# Replacing residues in a nanobody against a staphylococcal sensor kinase

The target is a sensor histidine kinase from Staphylococcus hyicus, possibly a single domain of it.

Target sequence: MNALDYELELESYVINDFVQEQFMSYFNQFHEKGMVVTFHMPTSYRAFIHHESMIRVLDNVTQNSLRYGNNIVNVSIQELQDDLIVCIQNDTMLDLRTEQLSHLFERSYTLDESRTQQQTGVGLYIVKTLMLRQQGDASIQFNQPMFEMRLTLKRDTACVT

Starting nanobody, numbered sequentially along the chain: QVQLQESGGGLVQAGGSLRLSCAASGGTGSLRAMAWFRQAPGKAREFAAGIQLSDGSTDYEDSVKGRFTISRDNAKNTMYLQMNSLKPEDTAVYYCAATGFRITGRLDSSRLFYYWGKGTQVTVSS

Computed backbone of the complex, before any changes:
Amino acid sequence: MNALDYELELESYVINDFVQEQFMSYFNQFHEKGMVVTFHMPTSYRAFIHHESMIRVLDNVTQNSLRYGNNIVNVSIQELQDDLIVCIQNDTMLDLRTEQLSHLFERSYTLDESRTQQQTGVGLYIVKTLMLRQQGDASIQFNQPMFEMRLTLKRDTACVT
Amino acid sequence: QVQLQESGGGLVQAGGSLRLSCAASGGTGSLRAMAWFRQAPGKAREFAAGIQLSDGSTDYEDSVKGRFTISRDNAKNTMYLQMNSLKPEDTAVYYCAATGFRITGRLDSSRLFYYWGKGTQVTVSS
Repeated sequence: MNALDYELELESYVINDFVQEQFMSYFNQFHEKGMVVTFHMPTSYRAFIHHESMIRVLDNVTQNSLRYGNNIVNVSIQELQDDLIVCIQNDTMLDLRTEQLSHLFERSYTLDESRTQQQTGVGLYIVKTLMLRQQGDASIQFNQPMFEMRLTLKRDTACVT
Repeated sequence: QVQLQESGGGLVQAGGSLRLSCAASGGTGSLRAMAWFRQAPGKAREFAAGIQLSDGSTDYEDSVKGRFTISRDNAKNTMYLQMNSLKPEDTAVYYCAATGFRITGRLDSSRLFYYWGKGTQVTVSS
């Protein structure tokens, strides 16, 4: 396989729009569960992304917050030099240990697993894979009770006139 | 299920005034912000004014600052847009919008709003 089979063609988009639209598509489900979604995005940012892949990433992350979140979701974007970090944080009643966190991005359960194996983290494997193919990354921070998904993207800093 | 109904649109001479109303019904206790967006023929929908329901703070598009005032009546679950010194450029369909998401920044993105009214026409003649 050549290098093009592992890399996605990236284009510049306002990343705020993708994040806002994705959570909006789940508004009724968050509302019915009694969860409050807060957007902390006072600045608009442009990022290099693959459109379809980023939709899949955000869909998986949003569903994860809906499924495992308890009361709140906080959505923000941080600058880090030439990168942007999309932070999606939710509280959870789950008691996640450090050992479990290291496995959340693994695929191994789905390749050789029987029906009796749990498929935890299958969507997160997809998140990690698609973020890496976009020349970015995905990582998790957990400080009880807060679970935070961090999606690292390349910022487009080109001047707009 | 929240429903929004606009009223108060119509035909007015340049320099005149109109007051738009947006009545909210249904599960309105979940709402956190409301806004007015407008769409002129052949143009994209654009933000006009917004209000945070928690503290009453307001947000305005630059082209309407000082001429438009957004307000609400909590007892009636009604939001208003007082439009003064109207210009032909203000001619548009005006849409009421509402969201249950908490927004800590500006209210100027239509992607922040889940509930939408059907719109009311405002026409400003020269």

All structures and binding effects here are predictions from computer-modelled interfaces, not measurements.

## Round 1: p.Arg102Ser + p.Ile103Pro

Is the p.Arg102Ser + p.Ile103Pro variant going to bind worse than the starting design, our first reference? Yes, far worse, by prediction.

In the binder's CDR3 loop, Arg102 forms backbone hydrogen bonds with the target's strand residues Val37 and Phe39 and rests against Thr38, while Ile103 leans on Phe39. The variant cannot be placed reliably. Proline might distort this strand pairing, but the two replacements cannot be judged separately. Neither is kept.

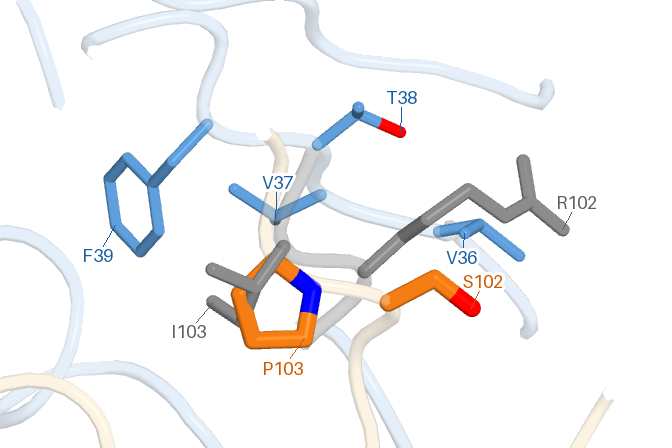
p.Arg102Ser + p.Ile103Pro overlaid on the earlier pose near Val37, Thr38 and Phe39, with old side chains gray, new ones orange and target residues blue. Each close-up shows one of several predicted models, with close polar atoms joined by dashes; the text counts only contacts that most of the models share.

## Round 2: p.Arg102Val

Before p.Arg102Val goes on an order sheet, does it hurt binding? No, it is predicted to be essentially neutral.

Valine preserves the backbone bonds to the target's Val37 and Phe39 and the contact with Thr38. It also touches the target's Val36, which the binder's Arg32 no longer does. Arginine's length and charge therefore seem dispensable here. With no gain, the reference stays.

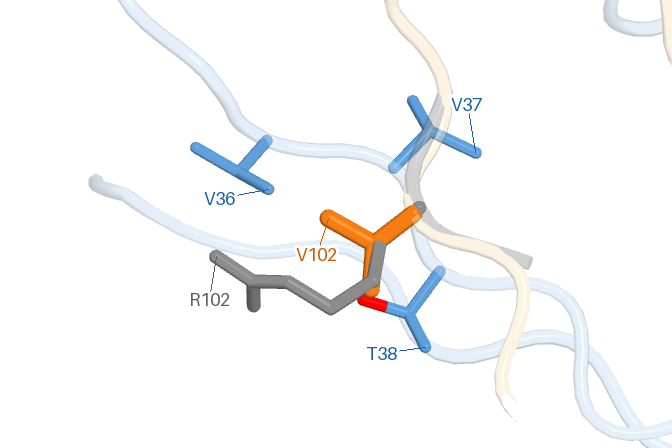
p.Arg102Val beside the target's Val36, Val37 and Thr38.

## Round 3: p.Gly100Asp

Does p.Gly100Asp help or harm binding? In this design, the prediction is severe harm.

The binder's Gly100, in CDR3, only grazes the target's helical Phe27. Aspartate adds a charge and restricts the backbone, and no dependable binding arrangement emerges. So faint an original contact does not explain the loss. The reference keeps glycine.

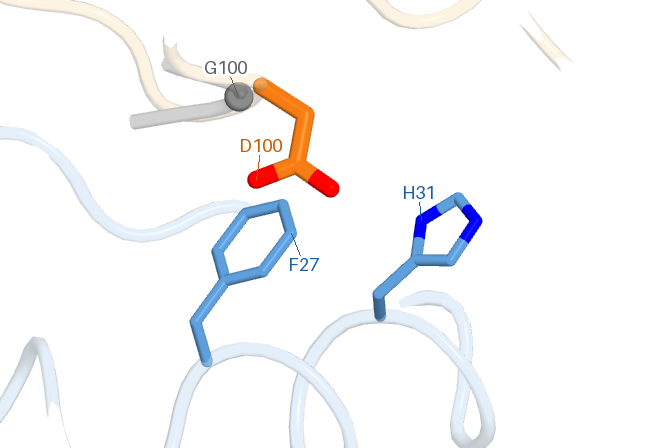
p.Gly100Asp superimposed on the earlier pose, with the target's Phe27 and His31.

## Round 4: p.Arg32Pro + p.Leu112Ile

What would you expect p.Arg32Pro + p.Leu112Ile to do to binding? Probably weaken it greatly, the model says.

The binder's Arg32, in CDR1, lies against the target's Val36, and Leu112, in CDR3, sits against Gln20 and Phe39. The variant's position is uncertain. Proline could reshape CDR1, or isoleucine's branch near the backbone could fit poorly where leucine sat. Both are dropped.

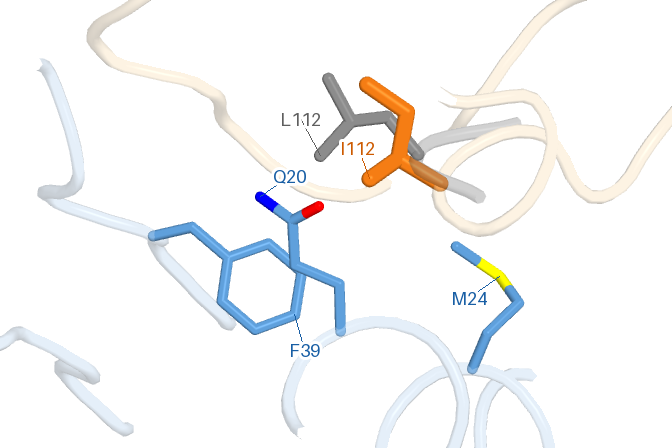
p.Leu112Ile among the target's Gln20, Met24 and Phe39.

## Round 5: p.Tyr114Ser

Will the p.Tyr114Ser variant bind the target worse? Yes, it is predicted to bind much worse.

The binder's Tyr114, in CDR3, covers Met24, Phe27 and Asn28 on the target's helix and hydrogen-bonds to Asn28. With serine, the model finds no convincing placement. Serine has a hydroxyl too, but probably lacks the reach and broad surface to serve this patch. Tyrosine stays.

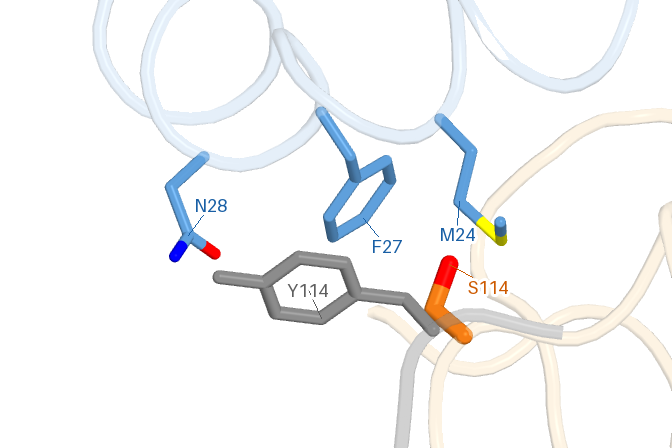
p.Tyr114Ser facing the target's Met24, Phe27 and Asn28.

## Round 6: p.Tyr114Arg

Would ordering p.Tyr114Arg cost us any binding? Yes, predicted binding suffers, though less than with serine.

Arginine is long and can donate hydrogen bonds, yet this variant also lacks a trustworthy pose. A flexible, charged chain seems a poor substitute for a flat ring against the target's Met24 and Phe27. The reference is unchanged.

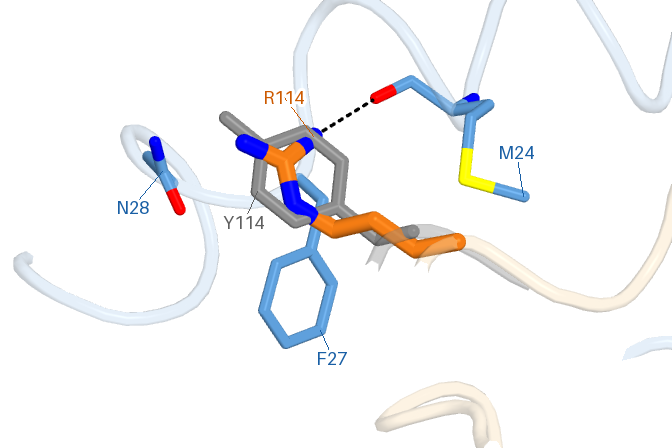
p.Tyr114Arg alongside the target's Met24, Phe27 and Asn28.

## Round 7: p.Phe101Arg

Is p.Phe101Arg a help or a harm? A large harm, according to the prediction.

The binder's Phe101, in CDR3, nestles between the target's helix and strand, touching Phe23, Met24, Phe27, Val37 and Phe39. The arginine variant has no well-defined docking position. Burying a charge among these nonpolar side chains is likely to be costly, as is losing the ring. Phenylalanine remains.

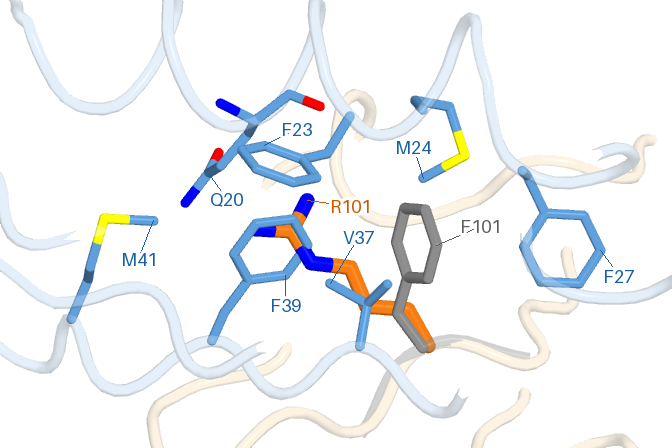
p.Phe101Arg laid onto the earlier pose amid the target's Phe23, Met24, Phe27, Val37 and Phe39.

## Round 8: p.Arg102Val + p.Thr104Val

What, if anything, should p.Arg102Val + p.Thr104Val do to binding? The prediction is that they strengthen it.

The binder's Val102 retains the strand pairing and the contact with the target's Thr38, while its Arg32 again leaves Val36. Further along CDR3, Val104 keeps threonine's backbone bond to the target's Phe39 and still rests on His40, but gives up the additional hydrogen bonds to those residues.

Since p.Arg102Val alone was neutral, the gain probably comes from p.Thr104Val or the combination. Valine has threonine's shape without the hydroxyl, so it may be easier to bury, and it suits a strand. This variant becomes the reference.

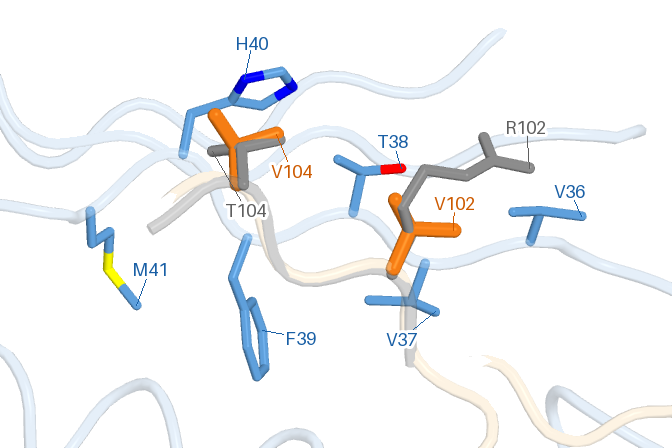
p.Arg102Val + p.Thr104Val along the target's strand from Val36 to His40.

## Round 9: p.Gly100Asp

Is p.Gly100Asp going to make this new reference bind worse? No, better, in the model.

Where the binder's glycine merely brushed the target's Phe27, aspartate presses against it and hydrogen-bonds to His31. The same replacement was very damaging in round 3, and only positions 102 and 104 have changed since. Perhaps the valines settle the loop so that a side chain fits here, though the contacts do not establish why. Asp100 is carried forward.

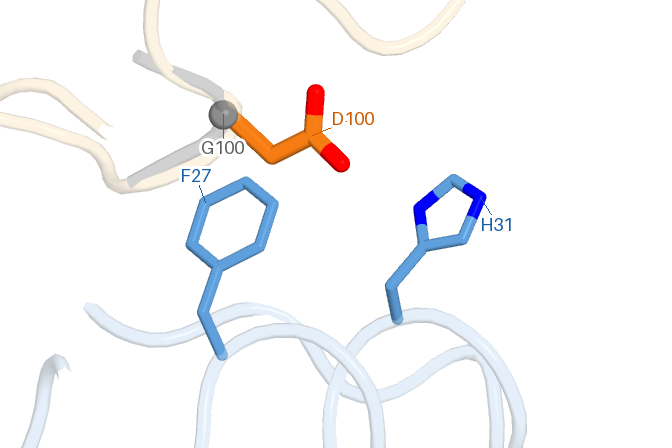
p.Gly100Asp next to the target's Phe27 and His31.

## Round 10: p.Ser30Leu + p.Phe113Val

Before we order p.Ser30Leu + p.Phe113Val, should we expect binding to suffer? Yes, a steep drop is predicted.

In the reference, the binder's Ser30 in CDR1 only skims the target's His31, and Phe113 in CDR3 hardly reaches Met24. Even so, the variant cannot be positioned with confidence. These light contacts do not account for that; leucine might crowd the interface, or Phe113 might support the loop's fold. Neither replacement is adopted.

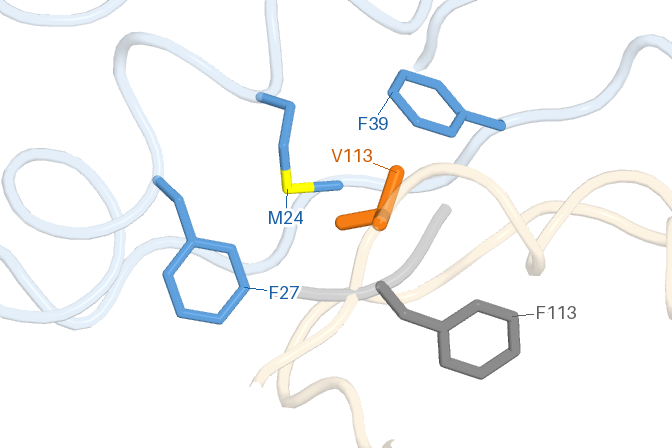
p.Phe113Val overlaid on the earlier pose near the target's Met24, Phe27 and Phe39.

## Round 11: p.Phe101Leu

Does p.Phe101Leu improve binding or damage it? It damages predicted binding badly.

Leucine is nonpolar, yet the model no longer settles on a binding mode. Together with the arginine result, this suggests that hydrophobicity alone is insufficient: the target's pocket, lined by Phe23, Phe27 and Phe39, seems to need the size and flat shape of an aromatic ring. The binder keeps Phe101.

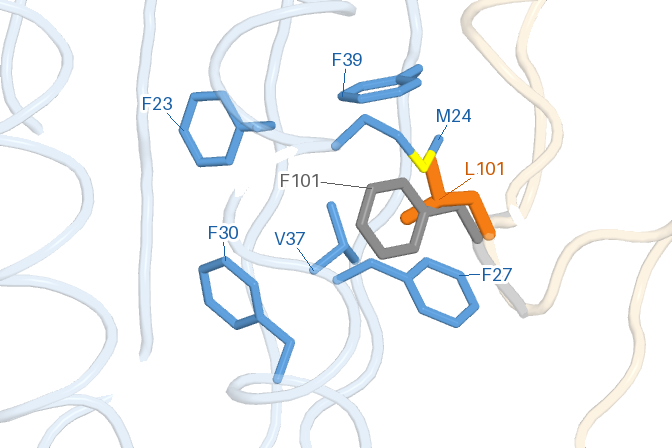
p.Phe101Leu set onto the earlier pose among the target's Phe23, Met24, Phe27, Val37 and Phe39.

## Round 12: p.Ser109Pro

How would you expect p.Ser109Pro to affect binding? It is predicted to strengthen it greatly.

The binder's Ser109, in CDR3, hydrogen-bonded to the target's Gln20 at the start, but in the reference it only brushes Asp17 and Gln20. Proline, too, just grazes Gln20. Elsewhere, the binder's Ser30 gains a hydrogen bond to the target's His31, and its Ile103 loses contact with Phe39.

Direct contacts hardly explain so large a gain. Proline restricts the backbone and may hold CDR3 in a favorable shape. This variant is the new reference.

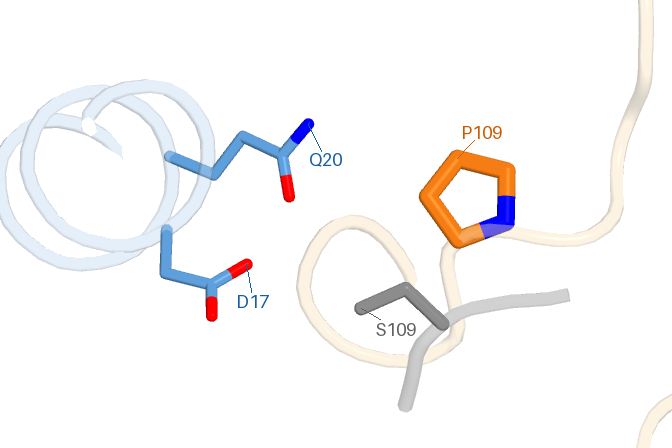
p.Ser109Pro near the target's Asp17 and Gln20.

## Round 13: p.Val102Ala + p.Tyr114His

Will the p.Val102Ala + p.Tyr114His variant bind worse? Yes, the model puts it far behind.

The binder's Ala102 keeps the backbone pairing and still touches the target's Thr38. His114 stays against the target's Met24 and Phe27 but loses both the packing and the hydrogen bond with Asn28. The binder's Arg32 returns to Val36, while its Val104 loses the packing on Phe39 that it has in the reference.

Histidine's shorter reach would fit the earlier losses at 114, but alanine could also contribute by favoring a strand less than valine does. Both are set aside.

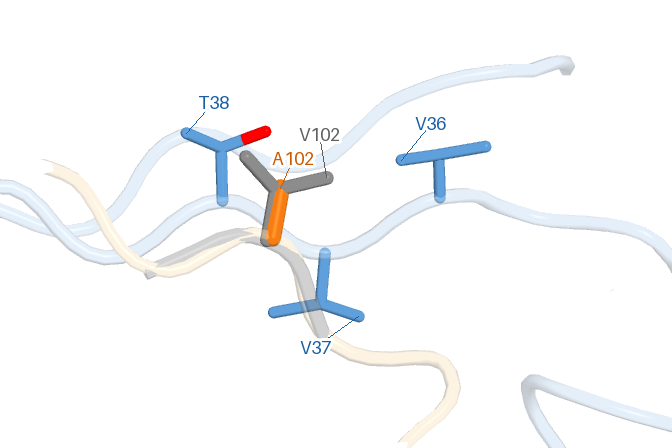
p.Val102Ala opposite the target's Val36, Val37 and Thr38.

## Round 14: p.Asp100Ser

If p.Asp100Ser goes on the order sheet, does binding pay a price? No, the predicted effect is about neutral.

The binder's Ser100 still lies against the target's Phe27 but makes no hydrogen bond to His31. That bond therefore seems unnecessary in this design, and the contact with Phe27 may be what counts. The reference retains aspartate.

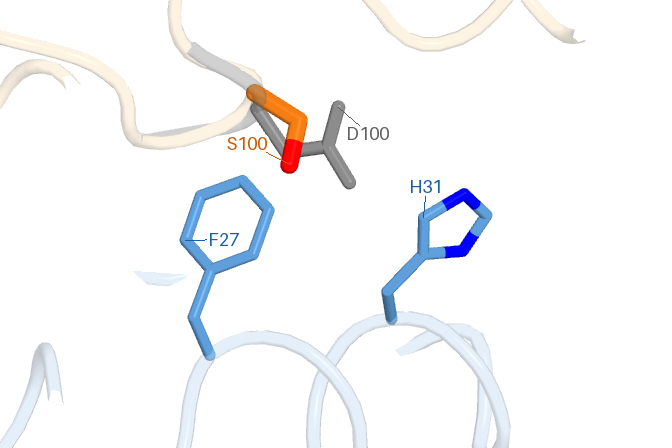
p.Asp100Ser with the target's Phe27 and His31.

## Round 15: p.Asp100Asn

Does p.Asp100Asn help or harm? Neither, really, as far as the prediction goes.

Asparagine, aspartate's uncharged counterpart, keeps both the contact with the target's Phe27 and the hydrogen bond to His31, although the binder's Ser30 loses its own bond to His31. As with serine, the negative charge appears optional. Asp100 stays.

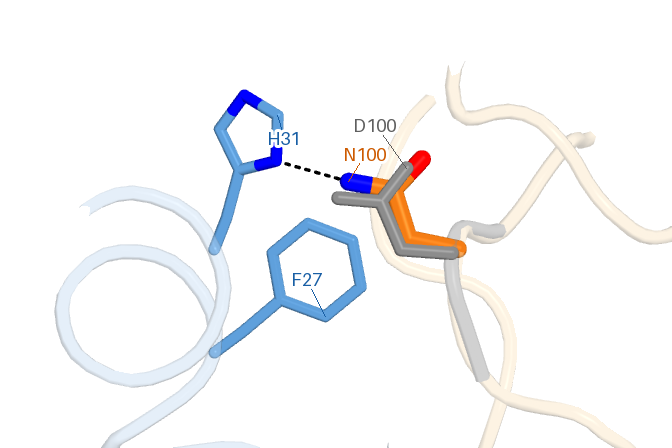
p.Asp100Asn beside the target's Phe27 and His31.

## Round 16: p.Phe101Asn + p.Val102Ala

What would you expect from p.Phe101Asn + p.Val102Ala? Much weaker binding, going by the model.

The pair removes the binder's ring from the target's nonpolar pocket and trims the side chain next to Thr38, and no credible pose results. A small, polar residue at 101 is the likelier cause, given the other losses there, but p.Val102Ala was never tried alone. The reference stands.

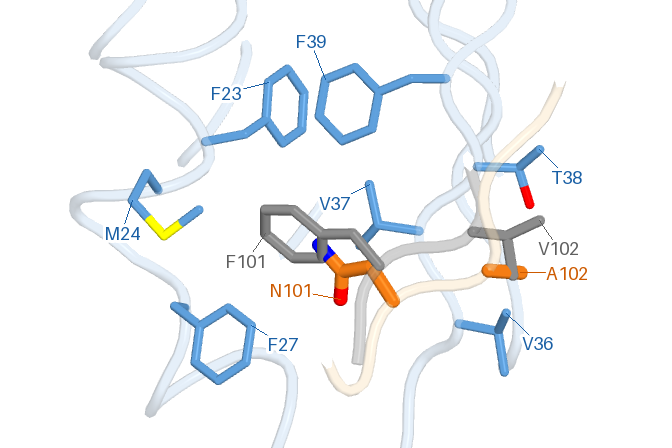
p.Phe101Asn + p.Val102Ala superimposed on the earlier pose, with the target's Phe23, Met24, Phe27 and Val36 to Phe39.

## What the predictions favor

The best design overall comes from round 12 and carries p.Gly100Asp + p.Arg102Val + p.Thr104Val + p.Ser109Pro. It is predicted to bind far better than the starting nanobody, with a confidently modelled interface.

Final sequence: QVQLQESGGGLVQAGGSLRLSCAASGGTGSLRAMAWFRQAPGKAREFAAGIQLSDGSTDYEDSVKGRFTISRDNAKNTMYLQMNSLKPEDTAVYYCAATDFVIVGRLDPSRLFYYWGKGTQVTVSS

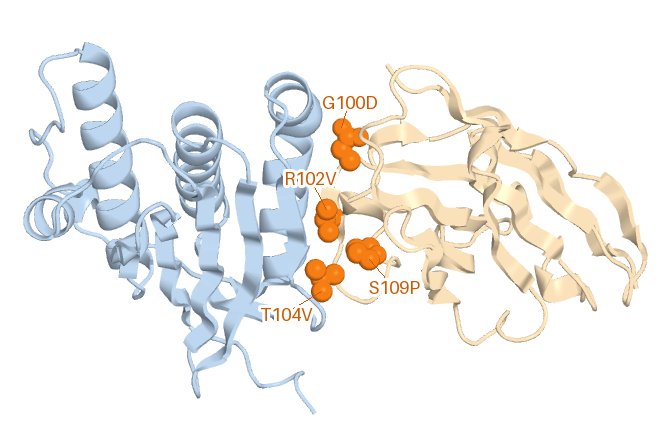
The whole final complex, with the target pale blue, the binder pale orange and the side chains that differ from the start as orange spheres.

The predictions favor a CDR3 that grips the target's helix and neighboring strand together. Binder position 101 wants phenylalanine in the pocket formed by the target's Phe23, Met24, Phe27, Val37 and Phe39. Position 114 wants tyrosine, covering Met24 and Phe27 and reaching Asn28. Binder residues 102 and 104 pair with the target's strand through their backbones, and valine suits both. Proline is favored at 109, possibly for loop shape. With these in place, aspartate, asparagine and serine serve about equally at 100, against the target's Phe27.

The binder's Arg111 forms salt bridges with the target's Asp17 and Glu21, its Leu112 rests on Gln20 and Phe39, and its Tyr115 meets Phe27. None was replaced alone, so their importance is inferred from contacts.

The predictions argue against smaller or charged residues at 101 and 114, and for caution with proline at 32 or 103 and with changes at 30, 112 or 113, all tried only in pairs. They also warn against judging a replacement apart from its neighbors, since aspartate at 100 was favored only once the valines were present.